Student: What surface does this antibody Fv cover on the putative toxin YafO from Halomonadaceae?

Tutor: A largely helical face near the C-terminus, along with an N-terminal loop and a short stretch from mid-chain. The structures and the effect of each mutation all come from computer predictions, with nothing measured.

Student: Here is the target sequence: MANVHFHPESEYLFDEVDAQHPGLKQALRDDFKAYVESDFDDRPARFGKFDLYTQPPWIRSLEVWHIHICMPPRSGFPSHLEQRRMVCRRDEPDRDAALVYVQGLIEEDEYCLLAMLYPRAHEEARNVRQMLWIGDMARDFRNRY

And here are the starting heavy and light chains: VH: EVQLVESGGGLVQPGKSLKLSCEASGFTFSDYEMHWVRQAPGRGLESVAYISSGGSSIKYADAVKGRFTVSRDNAKNLLFLQMNILKSEDTAMYYCARLKFTIAYWGQGTMVTVSS VL: DIQMTQSPSSLPASLGDRVTINCQASQDIYGMVNWYQQKPGKAPKLLIYYLSFLEDGVPSRFSGSGSGRDSSFTISSLESEDIGSYYCQQSYDFFWTFGPGTKLEIK

Structure prediction before any mutation:
Amino acid sequence: MANVHFHPESEYLFDEVDAQHPGLKQALRDDFKAYVESDFDDRPARFGKFDLYTQPPWIRSLEVWHIHICMPPRSGFPSHLEQRRMVCRRDEPDRDAALVYVQGLIEEDEYCLLAMLYPRAHEEARNVRQMLWIGDMARDFRNRY
Amino acid sequence: EVQLVESGGGLVQPGKSLKLSCEASGFTFSDYEMHWVRQAPGRGLESVAYISSGGSSIKYADAVKGRFTVSRDNAKNLLFLQMNILKSEDTAMYYCARLKFTIAYWGQGTMVTVSS
Amino acid sequence: DIQMTQSPSSLPASLGDRVTINCQASQDIYGMVNWYQQKPGKAPKLLIYYLSFLEDGVPSRFSGSGSGRDSSFTISSLESEDIGSYYCQQSYDFFWTFGPGTKLEIK
């Protein structure tokens, strides 16, 4: 059983996307929980490529992950693609979205949704101040779990 | 505006106790880890104590273990340092501090002098 | 604990000099190094965070660099207002540790 949390400092980011796309906040959490519980075998249609952040170097040490998200009104990535290719098209940066998360350091069933980077998620991930903020939340969560 | 204000310092005799307070404002105090840092006259900065945002994780410098206790009251935005069995070596300016990602906020400090 | 060493401990310099202070951690800290300036009787003031980023309002003559366990702090052209003590600090661990400090003085 996975326990999926929003981090209190960043939960407002999920509220903002939910205001634009009603129900998305709960859907992201529910889909993430189900994905983890399937041992990442049952991919939700809107979840695409996932990877570790490697920059800045501190965030890599915290094992912060992100998943590319297919934003409404689309319902998912094309199912014929390999998951590693399920990313936002380069000519559609305004649809570029990433779900950022971390697993507990000790408690492997504990997960924290740290941010929704949207739009222009790749550009947002290059903002060092923002990534240090995300890293601080990840460190906080991993210190508790 | 983020502010941290220390109080409770003063002149005390060795072996006595003092309790320092730090009042926080301008941020959600309960979301932040807090630190006590001291500086003896003419000396460098030394971390004294660390307390996590919820208060469940605490660390001390070796020199103060067993004598000092850090605590916090998140409802009142207060950080405390109870200092027992004070020694002349504890004479220092005591700062409370918050560092989060890009910005360190330090109080103005409160002076503790331990002298007979 | 992560130990921080710092050199030199005292640095006499002339106005206009280029000044460099070095700091080393006992382990890799992934660039989680801050630099502070402290004037007598004042709280420390953050100048540089995360190895090389200037805090808002800090003059561009201040800079930071480094890799791995090592970091350096540089003042490109010393001004009279830069006199004081300088400290490196690791913030990688929850329990902060500081370098022993460098006292910067006019010759």
């Amino acid at each position: 059983m996975a326990n999926v949390h929003f981090h209190p400092e960043s939960e407002y980011l999920f509220d903002e996307v939910d205001a634009q796309h009603p129900g998305l906040k709960q859907a992201l959490r529910d889909d993430f929980k189900a994905y983890v519980e399937s041992d990442f075998d049952d991919r939700p249609a809107r979840f695409g490529k996932f990877d570790l952040y490697t920059q800045p170097p501190w965030i890599r040490s915290l094992e912060v992950w992100h998943i590319h998200i297919c934003m409404p009104p689309r319902s998912g990535f094309p199912s014929h693609l390999e998951q590693r290719r399920m990313v936002c098209r380069r000519d559609e940066p305004d649809r570029d979205a990433a779900l950022v998360y971390v697993q507990g350091l000790i408690e492997e069933d504990e997960y924290c949704l740290l941010a929704m980077l949207y739009p222009r998620a790749h550009e947002e991930a290059r903002n060092v101040r923002q990534m240090l903020w995300i890293g601080d939340m990840a460190r906080d969560f991993r210190n508790r779990y | 505006e983020v502010q941290l204000v220390e109080s409770g310092g003063g002149l005390v005799q060795p072996g006595k106790s003092l309790k320092l307070s730090c009042e926080a404002s301008g941020f959600t105090f309960s979301d932040y880890e807090m630190h006590w840092v001291r500086q003896a006259p003419g000396r460098g900065l030394e971390s004294v104590a660390y307390i996590s945002s919820g208060g469940s994780s605490i660390k001390y410098a070796d020199a103060v273990k067993g004598r000092f206790t850090v605590s916090r009251d998140n409802a009142k935005n207060l950080l405390f340092l109870q200092m027992n069995i004070l020694k002349s070596e504890d004479t220092a300016m005591y700062y409370c501090a918050r560092l989060k990602f890009t910005i360190a906020y330090w109080g103005q400090g409160t002076m503790v002098t331990v002298s007979s | 604990d992560i130990q921080m060493t710092q050199s030199p401990s005292s640095l006499p310099a002339s106005l206009g000099d280029r000044v460099t202070i070095n700091c080393q951690a006992s382990q890799d800290i992934y660039g989680m190094v801050n630099w502070y300036q402290q004037k007598p009787g004042k709280a420390p003031k953050l100048l540089i965070y995360y190895l090389s980023f200037l805090e808002d309002g800090v003059p561009s003559r201040f800079s930071g660099s480094g890799s791995g366990r090592d970091s350096s702090f540089t003042i490109s052209s010393l001004e009279s207002e830069d006199i004081g003590s300088y400290y490196c600090q690791q913030s990688y661990d929850f329990f902060w540790t500081f370098g022993p400090g460098t006292k910067l003085e006019i010759k």

Numbering runs sequentially along each chain, and the parent is the best design so far. What does light Tyr92→Trp do in CDR-L3?

Tutor: It is expected to hurt. The tyrosine rests against target Trp58, and its backbone hydrogen-bonds to target Arg139. With tryptophan the complex cannot be placed reliably, perhaps because the larger ring does not fit.

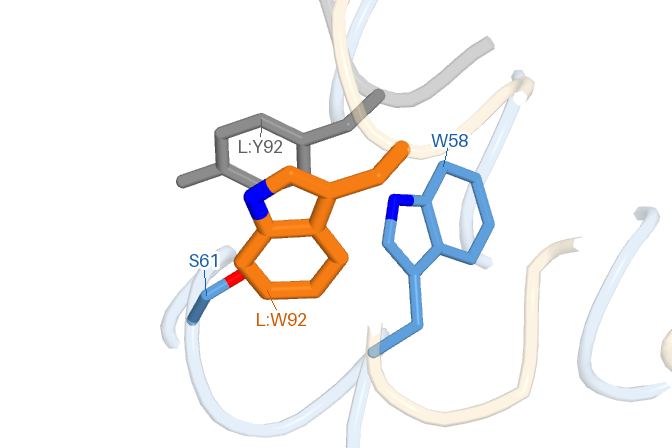
Light Tyr92→Trp beside target Trp58 and Ser61, with the old side chain gray, the new one orange and target residues blue. In every panel, a dashed line is a polar contact in that particular model; some don't hold up in repeat predictions, and the text doesn't count them.

Student: And heavy Phe101→Tyr, in CDR-H3?

Tutor: No real change is expected, so the parent stays. Either ring lies against target Leu132 and Trp133. The tyrosine's backbone adds a hydrogen bond to target Asp136, and heavy Thr102 reaches Leu132, but neither brings a net gain.

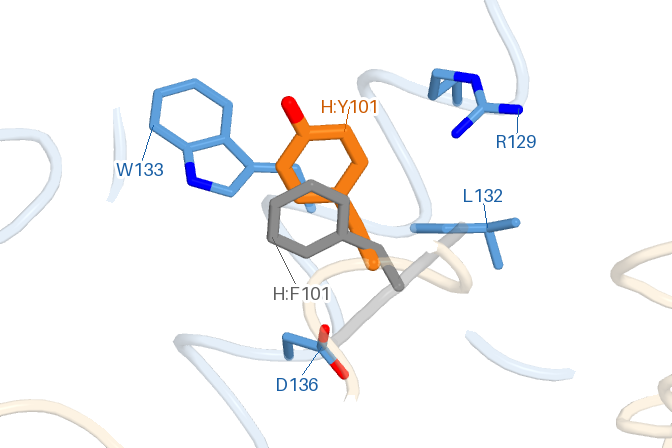
Heavy Phe101→Tyr with target Arg129, Leu132, Trp133 and Asp136.

Student: What about light Tyr50→Leu in CDR-L2?

Tutor: That should hurt. The tyrosine spans a hydrophobic patch of target Pro56, Trp58, Val128 and Leu132, and the leucine design has no dependable binding geometry. Leucine is also hydrophobic, so the ring's breadth probably matters.

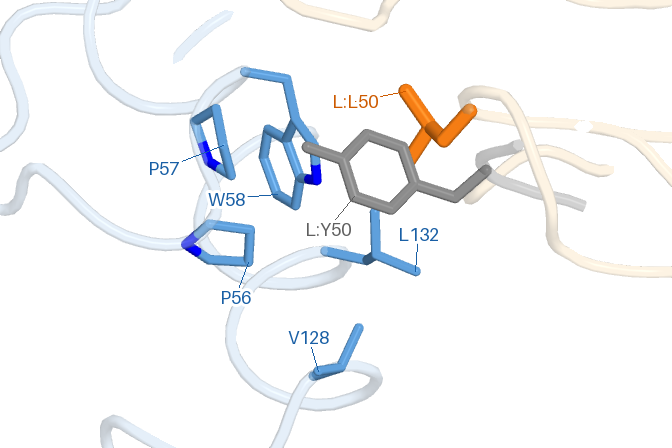
Light Tyr50→Leu among target Pro56, Pro57, Trp58, Val128 and Leu132.

Student: Suppose we combine heavy Ser53→Asp in CDR-H2, heavy Phe101→Asp and light Met32→Arg in CDR-L1.

Tutor: The set is expected to hurt, and leaves the docking uncertain. In the parent, Ser53 grazes target Asp140, Phe101 covers target Leu132 and Trp133, and Met32 touches target Trp58. Putting an acid beside an acid, or charges against hydrophobic surface, could each be costly.

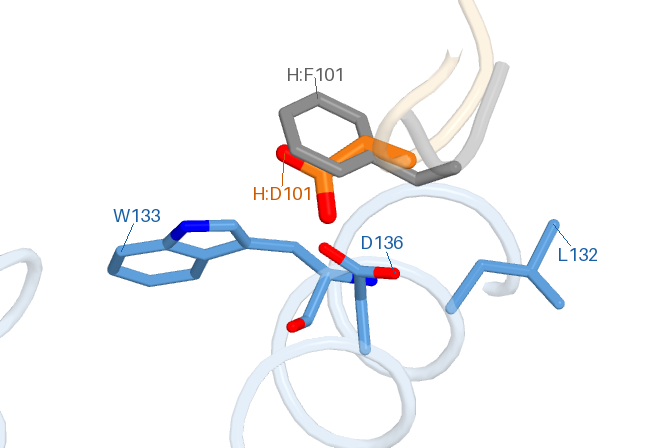
Heavy Phe101→Asp, laid onto the parent's pose, near target Leu132, Trp133 and Asp136.

Student: How about light Tyr30→Ala in CDR-L1, with light Tyr50→Asp and Asp56→Phe in CDR-L2?

Tutor: Expect these to hurt too. They remove Tyr30's ring from target Pro57, Trp58 and Ser61, Tyr50's ring from the hydrophobic patch, and Asp56's salt bridge to target Arg129. No trustworthy arrangement emerges, and the blame cannot be divided.

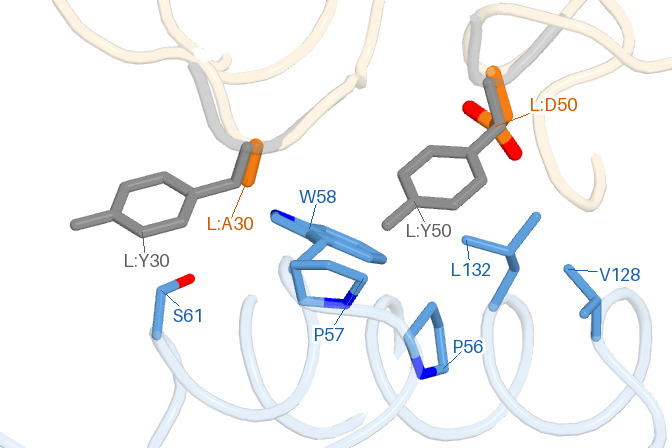
Light Tyr50→Asp and Tyr30→Ala, laid onto the parent's pose, with target Pro56, Pro57, Trp58, Ser61, Val128 and Leu132.

Student: And heavy Asp31→Gln in CDR-H1, with light Tyr50→Met and light Asp93→Val in CDR-L3?

Tutor: They are expected to hurt, again leaving the complex ill-defined. Asp31 touches target Glu9 in the parent, while Asp93 only brushes target Arg139. I suspect the loss of Tyr50's ring, though it is not isolated here.

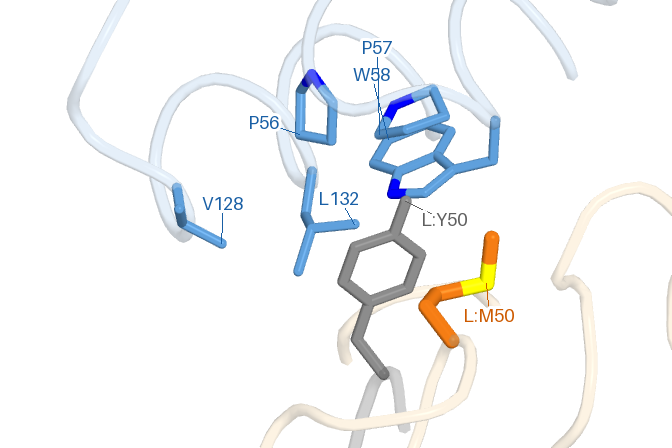
Light Tyr50→Met with target Pro56, Pro57, Trp58, Val128 and Leu132.

Student: What happens with heavy Asp31→Asn and Phe101→Thr?

Tutor: This pair is expected to help greatly, and the design becomes the parent. Asn31 keeps the contact with target Glu9, without the like charge, and adds target Pro8. Thr101 trades target Leu132 and Trp133 for Trp58 and Asp136, hydrogen-bonding to Asp136 through both backbone and side chain. Tyrosine offered only the backbone bond, so a small hydroxyl residue may suit this spot better, though the two mutations share the credit.

Nearby, heavy Tyr32 meets Glu9, and heavy Thr102 gains Leu132 and a backbone bond to target Arg129. Light Tyr30 lets go of target Trp58 and Ser61.

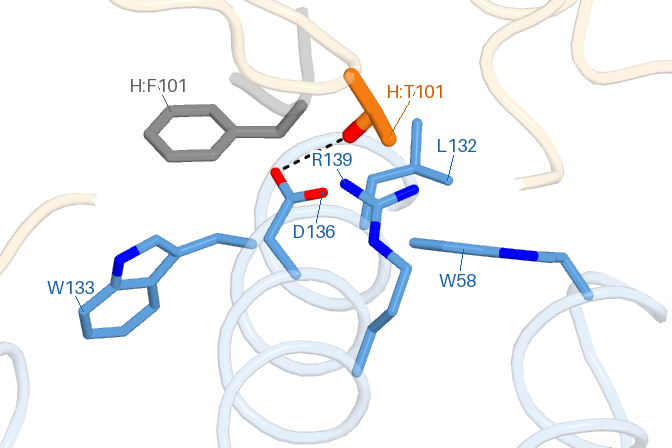
Heavy Phe101→Thr with target Trp58, Leu132, Trp133, Asp136 and Arg139.

Student: From there, what does heavy Ser53→His do?

Tutor: The prediction is that it hurts. In this parent, the serine's backbone and hydroxyl both hydrogen-bond to target Asp140. Histidine gives that up and touches target Pro8 instead, probably being too bulky for the same geometry. Hydrogen bonds from heavy Tyr50 to target Asn143 and from light Tyr92's backbone to target Trp58 also disappear.

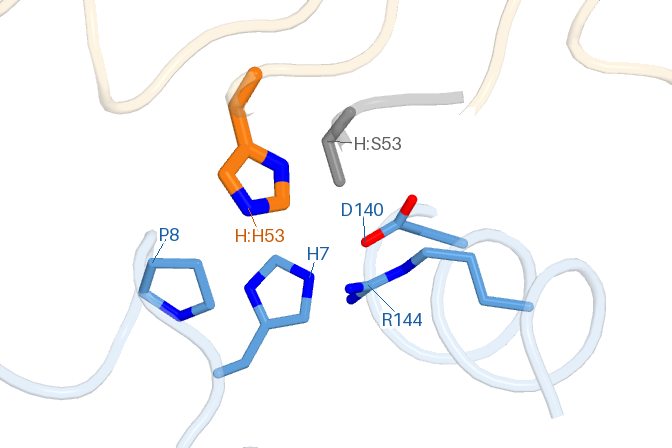
Heavy Ser53→His near target His7, Pro8, Asp140 and Arg144.

Student: What about heavy Ser53→Thr together with light Tyr30→Phe?

Tutor: Together they are expected to hurt. Threonine has a hydroxyl, yet loses the bonds to target Asp140, merely skimming it and Arg144; its methyl may get in the way. Phe30 extends its contact from target Pro57 to Trp58 and Ser61, but heavy Asn31 loses target Pro8, heavy Tyr32 loses Glu9, and light Tyr92 loses its backbone bond to Trp58.

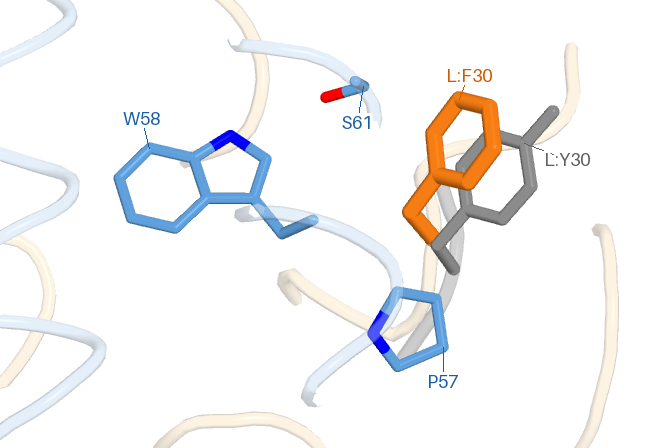
Light Tyr30→Phe beside target Pro57, Trp58 and Ser61.

Student: And light Tyr30→Asp alone?

Tutor: It is expected to help, and we carry it forward. The tyrosine touches only target Pro57, whereas aspartate touches Trp58 as well. No salt bridge appears, so the contacts do not fully explain the gain, but a ring seems unnecessary here.

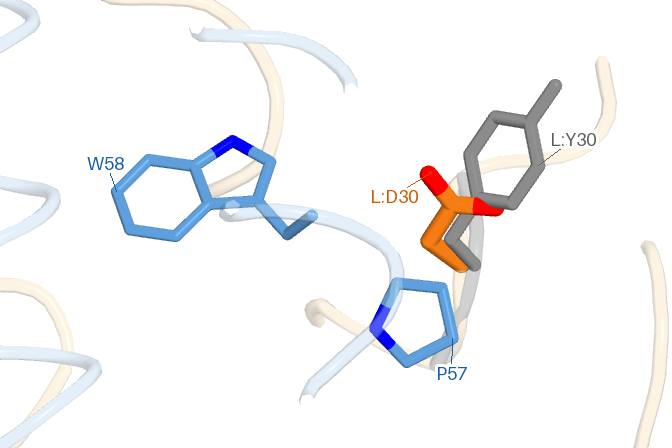
Light Tyr30→Asp beside target Pro57 and Trp58.

Student: Take heavy Tyr50→Asp and Ser56→Asn, both in CDR-H2, with light Tyr92→Ser.

Tutor: The expected effect is about neutral, so the parent is unchanged. Heavy position 50 loses its hydrogen bond to target Asn143, while Asn56 bonds to the backbone of target Arg144, which the serine hardly reaches. Light Ser92 loses the ring contact with target Trp58 but retains the backbone bond. Gains and losses may cancel.

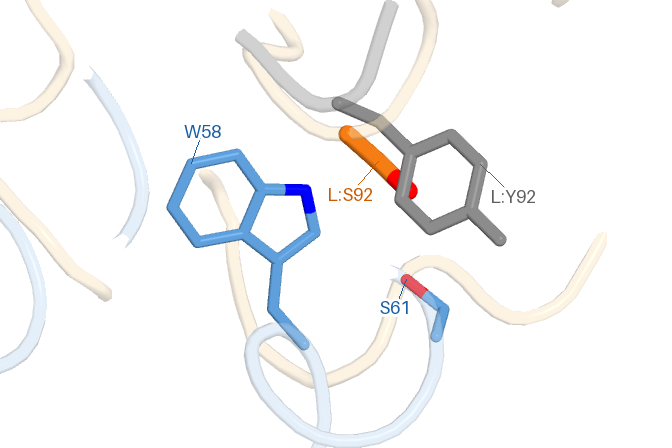
Light Tyr92→Ser near target Trp58 and Ser61.

Student: What of heavy Ser52→Phe and Ser53→Asn, neighbours in CDR-H2?

Tutor: They should hurt badly. Ser52 sits against target Arg144 and Ser53 bonds to target Asp140, and with both enlarged no credible binding mode remains. The loop probably lies too close to the helix for that bulk.

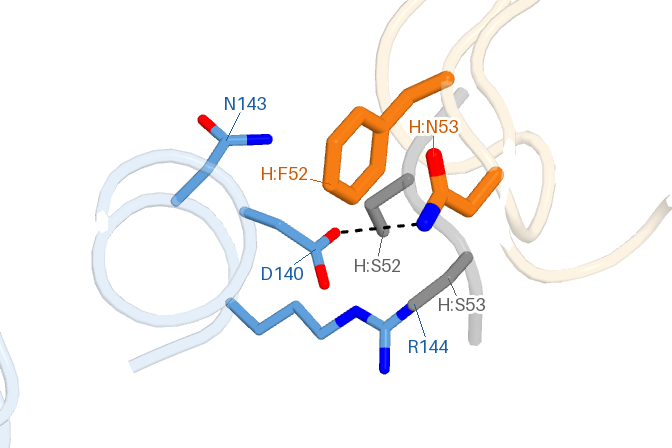
Heavy Ser52→Phe and Ser53→Asn with target Asp140, Asn143 and Arg144.

Student: And heavy Tyr32→Phe in CDR-H1, with heavy Thr102→Ser and Ile103→Thr in CDR-H3?

Tutor: Little difference is expected, and they are not kept. Phe32 still touches target Glu9, and position 103 remains marginal to target Arg129. Ser102 keeps the backbone bond to Arg129 but loses its close fit against that residue and target Leu132. Heavy Thr101 picks up Leu132, perhaps compensating, while light Tyr49 loses its hydrogen bond to Arg129.

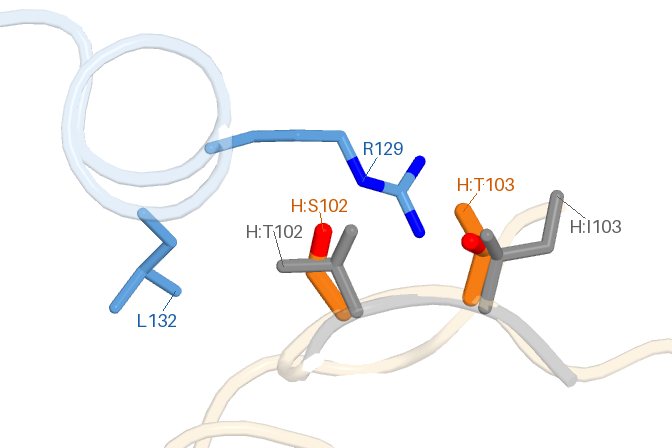
Heavy Thr102→Ser and Ile103→Thr near target Arg129 and Leu132.

Student: What does heavy Glu33→Ala do in CDR-H1?

Tutor: It is expected to hurt severely. The glutamate forms a salt bridge with target Arg139, although it also lies near the like-charged Asp140. With alanine the antibody finds no reliable position, suggesting that the bridge far outweighs any repulsion.

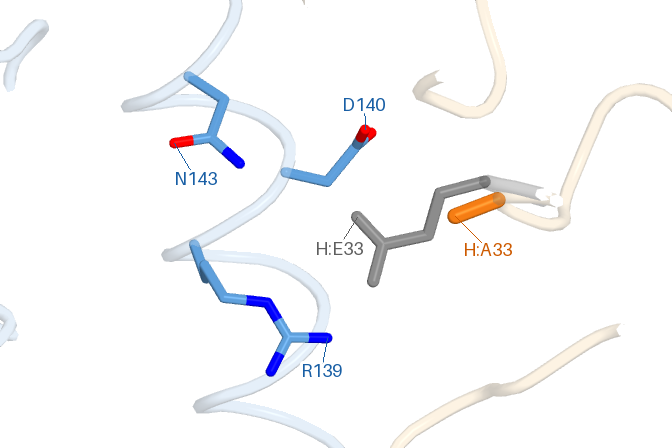
Heavy Glu33→Ala, laid onto the parent's pose, with target Arg139, Asp140 and Asn143.

Student: How does heavy Gly54→Asp fare in CDR-H2?

Tutor: It should help, giving us a new parent. Glycine scarcely reaches target Arg144, whereas aspartate lies against it and forms a salt bridge. That charge pairing is the likely reason.

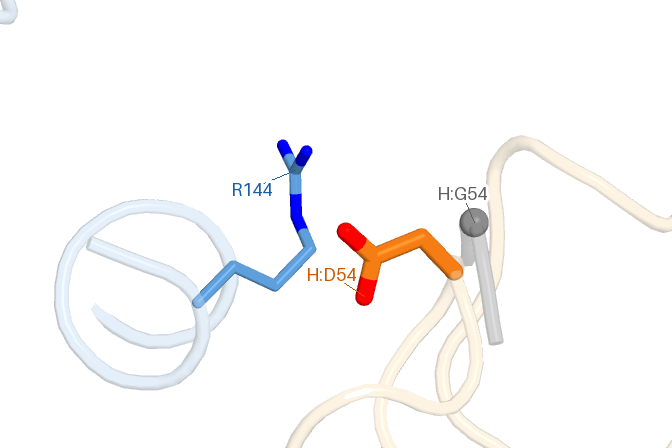
Heavy Gly54→Asp beside target Arg144.

Student: What about heavy Asp54→Leu and Ser56→Arg, with light Phe94→Arg in CDR-L3?

Tutor: The combination is expected to hurt a great deal. Leu54 still touches target Arg144 but cannot pair with its charge, and Arg56 puts a positive charge against it. Light Phe94 rests on target Arg139 and Asn143, which Arg94 only grazes. Heavy Ser52 also loses Arg144, and heavy Ser57 loses its bond to Asn143's backbone. Repulsion between arginines plausibly contributes.

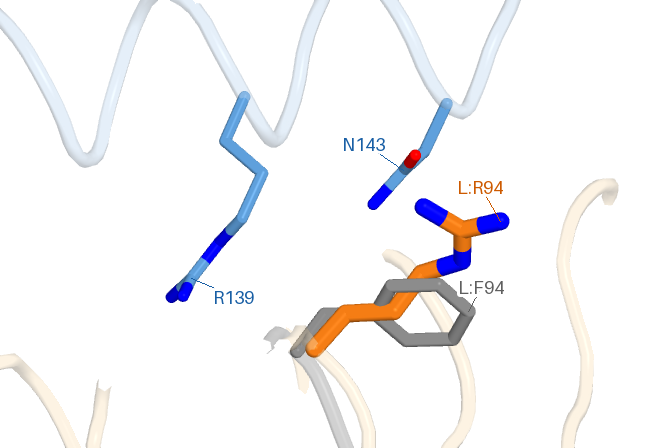
Light Phe94→Arg near target Arg139 and Asn143.

Student: And heavy Lys100→Thr in CDR-H3, light Phe53→Leu in CDR-L2 and light Tyr92→Ile?

Tutor: These are expected to help, and are kept. Thr100 gives up the lysine's salt bridge to target Glu9 and has little contact with target Asp136. Leu53 touches target Val128 as phenylalanine does. Ile92 keeps the backbone bond to target Trp58 without the ring contact. These contacts do not account for the improvement, and no single mutation can claim it.

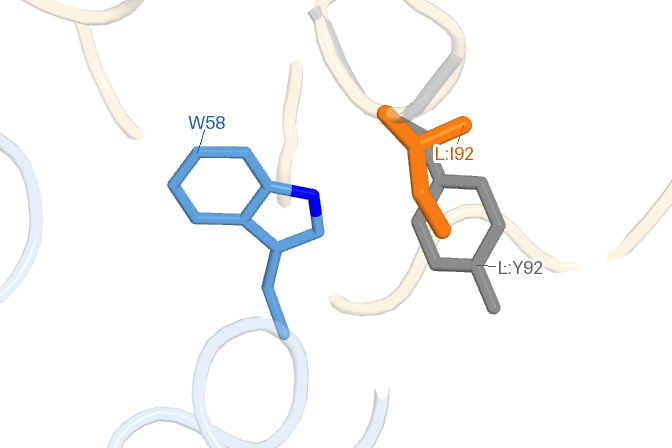
Light Tyr92→Ile beside target Trp58.

Student: Which design comes out best overall?

Tutor: That one, and it is predicted to be far better than the start, with a confidently modelled interface. It carries heavy Asp31→Asn, Gly54→Asp, Lys100→Thr and Phe101→Thr, plus light Tyr30→Asp, Phe53→Leu and Tyr92→Ile.

Its sequences are: VH: EVQLVESGGGLVQPGKSLKLSCEASGFTFSNYEMHWVRQAPGRGLESVAYISSDGSSIKYADAVKGRFTVSRDNAKNLLFLQMNILKSEDTAMYYCARLTTTIAYWGQGTMVTVSS VL: DIQMTQSPSSLPASLGDRVTINCQASQDIDGMVNWYQQKPGKAPKLLIYYLSLLEDGVPSRFSGSGSGRDSSFTISSLESEDIGSYYCQQSIDFFWTFGPGTKLEIK

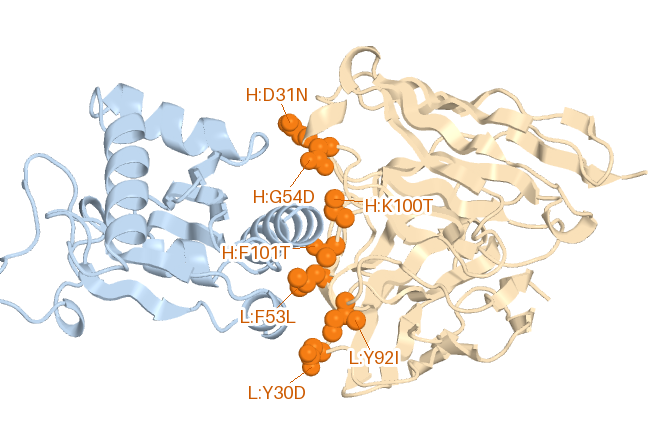
The whole final complex, with the target pale blue, the binder pale orange and side chains that differ from the start as orange spheres.

Student: So what does this target want from a binder?

Tutor: The predictions favor acids facing its arginines: heavy Glu33 for target Arg139, and heavy Asp54 for target Arg144. They favor small hydroxyl residues facing its aspartates, with heavy Ser53 at target Asp140 and heavy Thr101 at target Asp136, though the threonine arrives together with heavy Asn31 near target Glu9.

The hydrophobic patch around target Val128 and Leu132 appears to need the broad ring of light Tyr50, and light Phe94 seems worth keeping against target Arg139 and Asn143. Light position 30 does better with aspartate than tyrosine, and light positions 53 and 92 can manage without rings.

The predictions argue against losing heavy Glu33 or light Tyr50, enlarging heavy Ser53 alone or with Ser52, placing tryptophan at light 92, and probably bringing positive charges up to the target's arginines.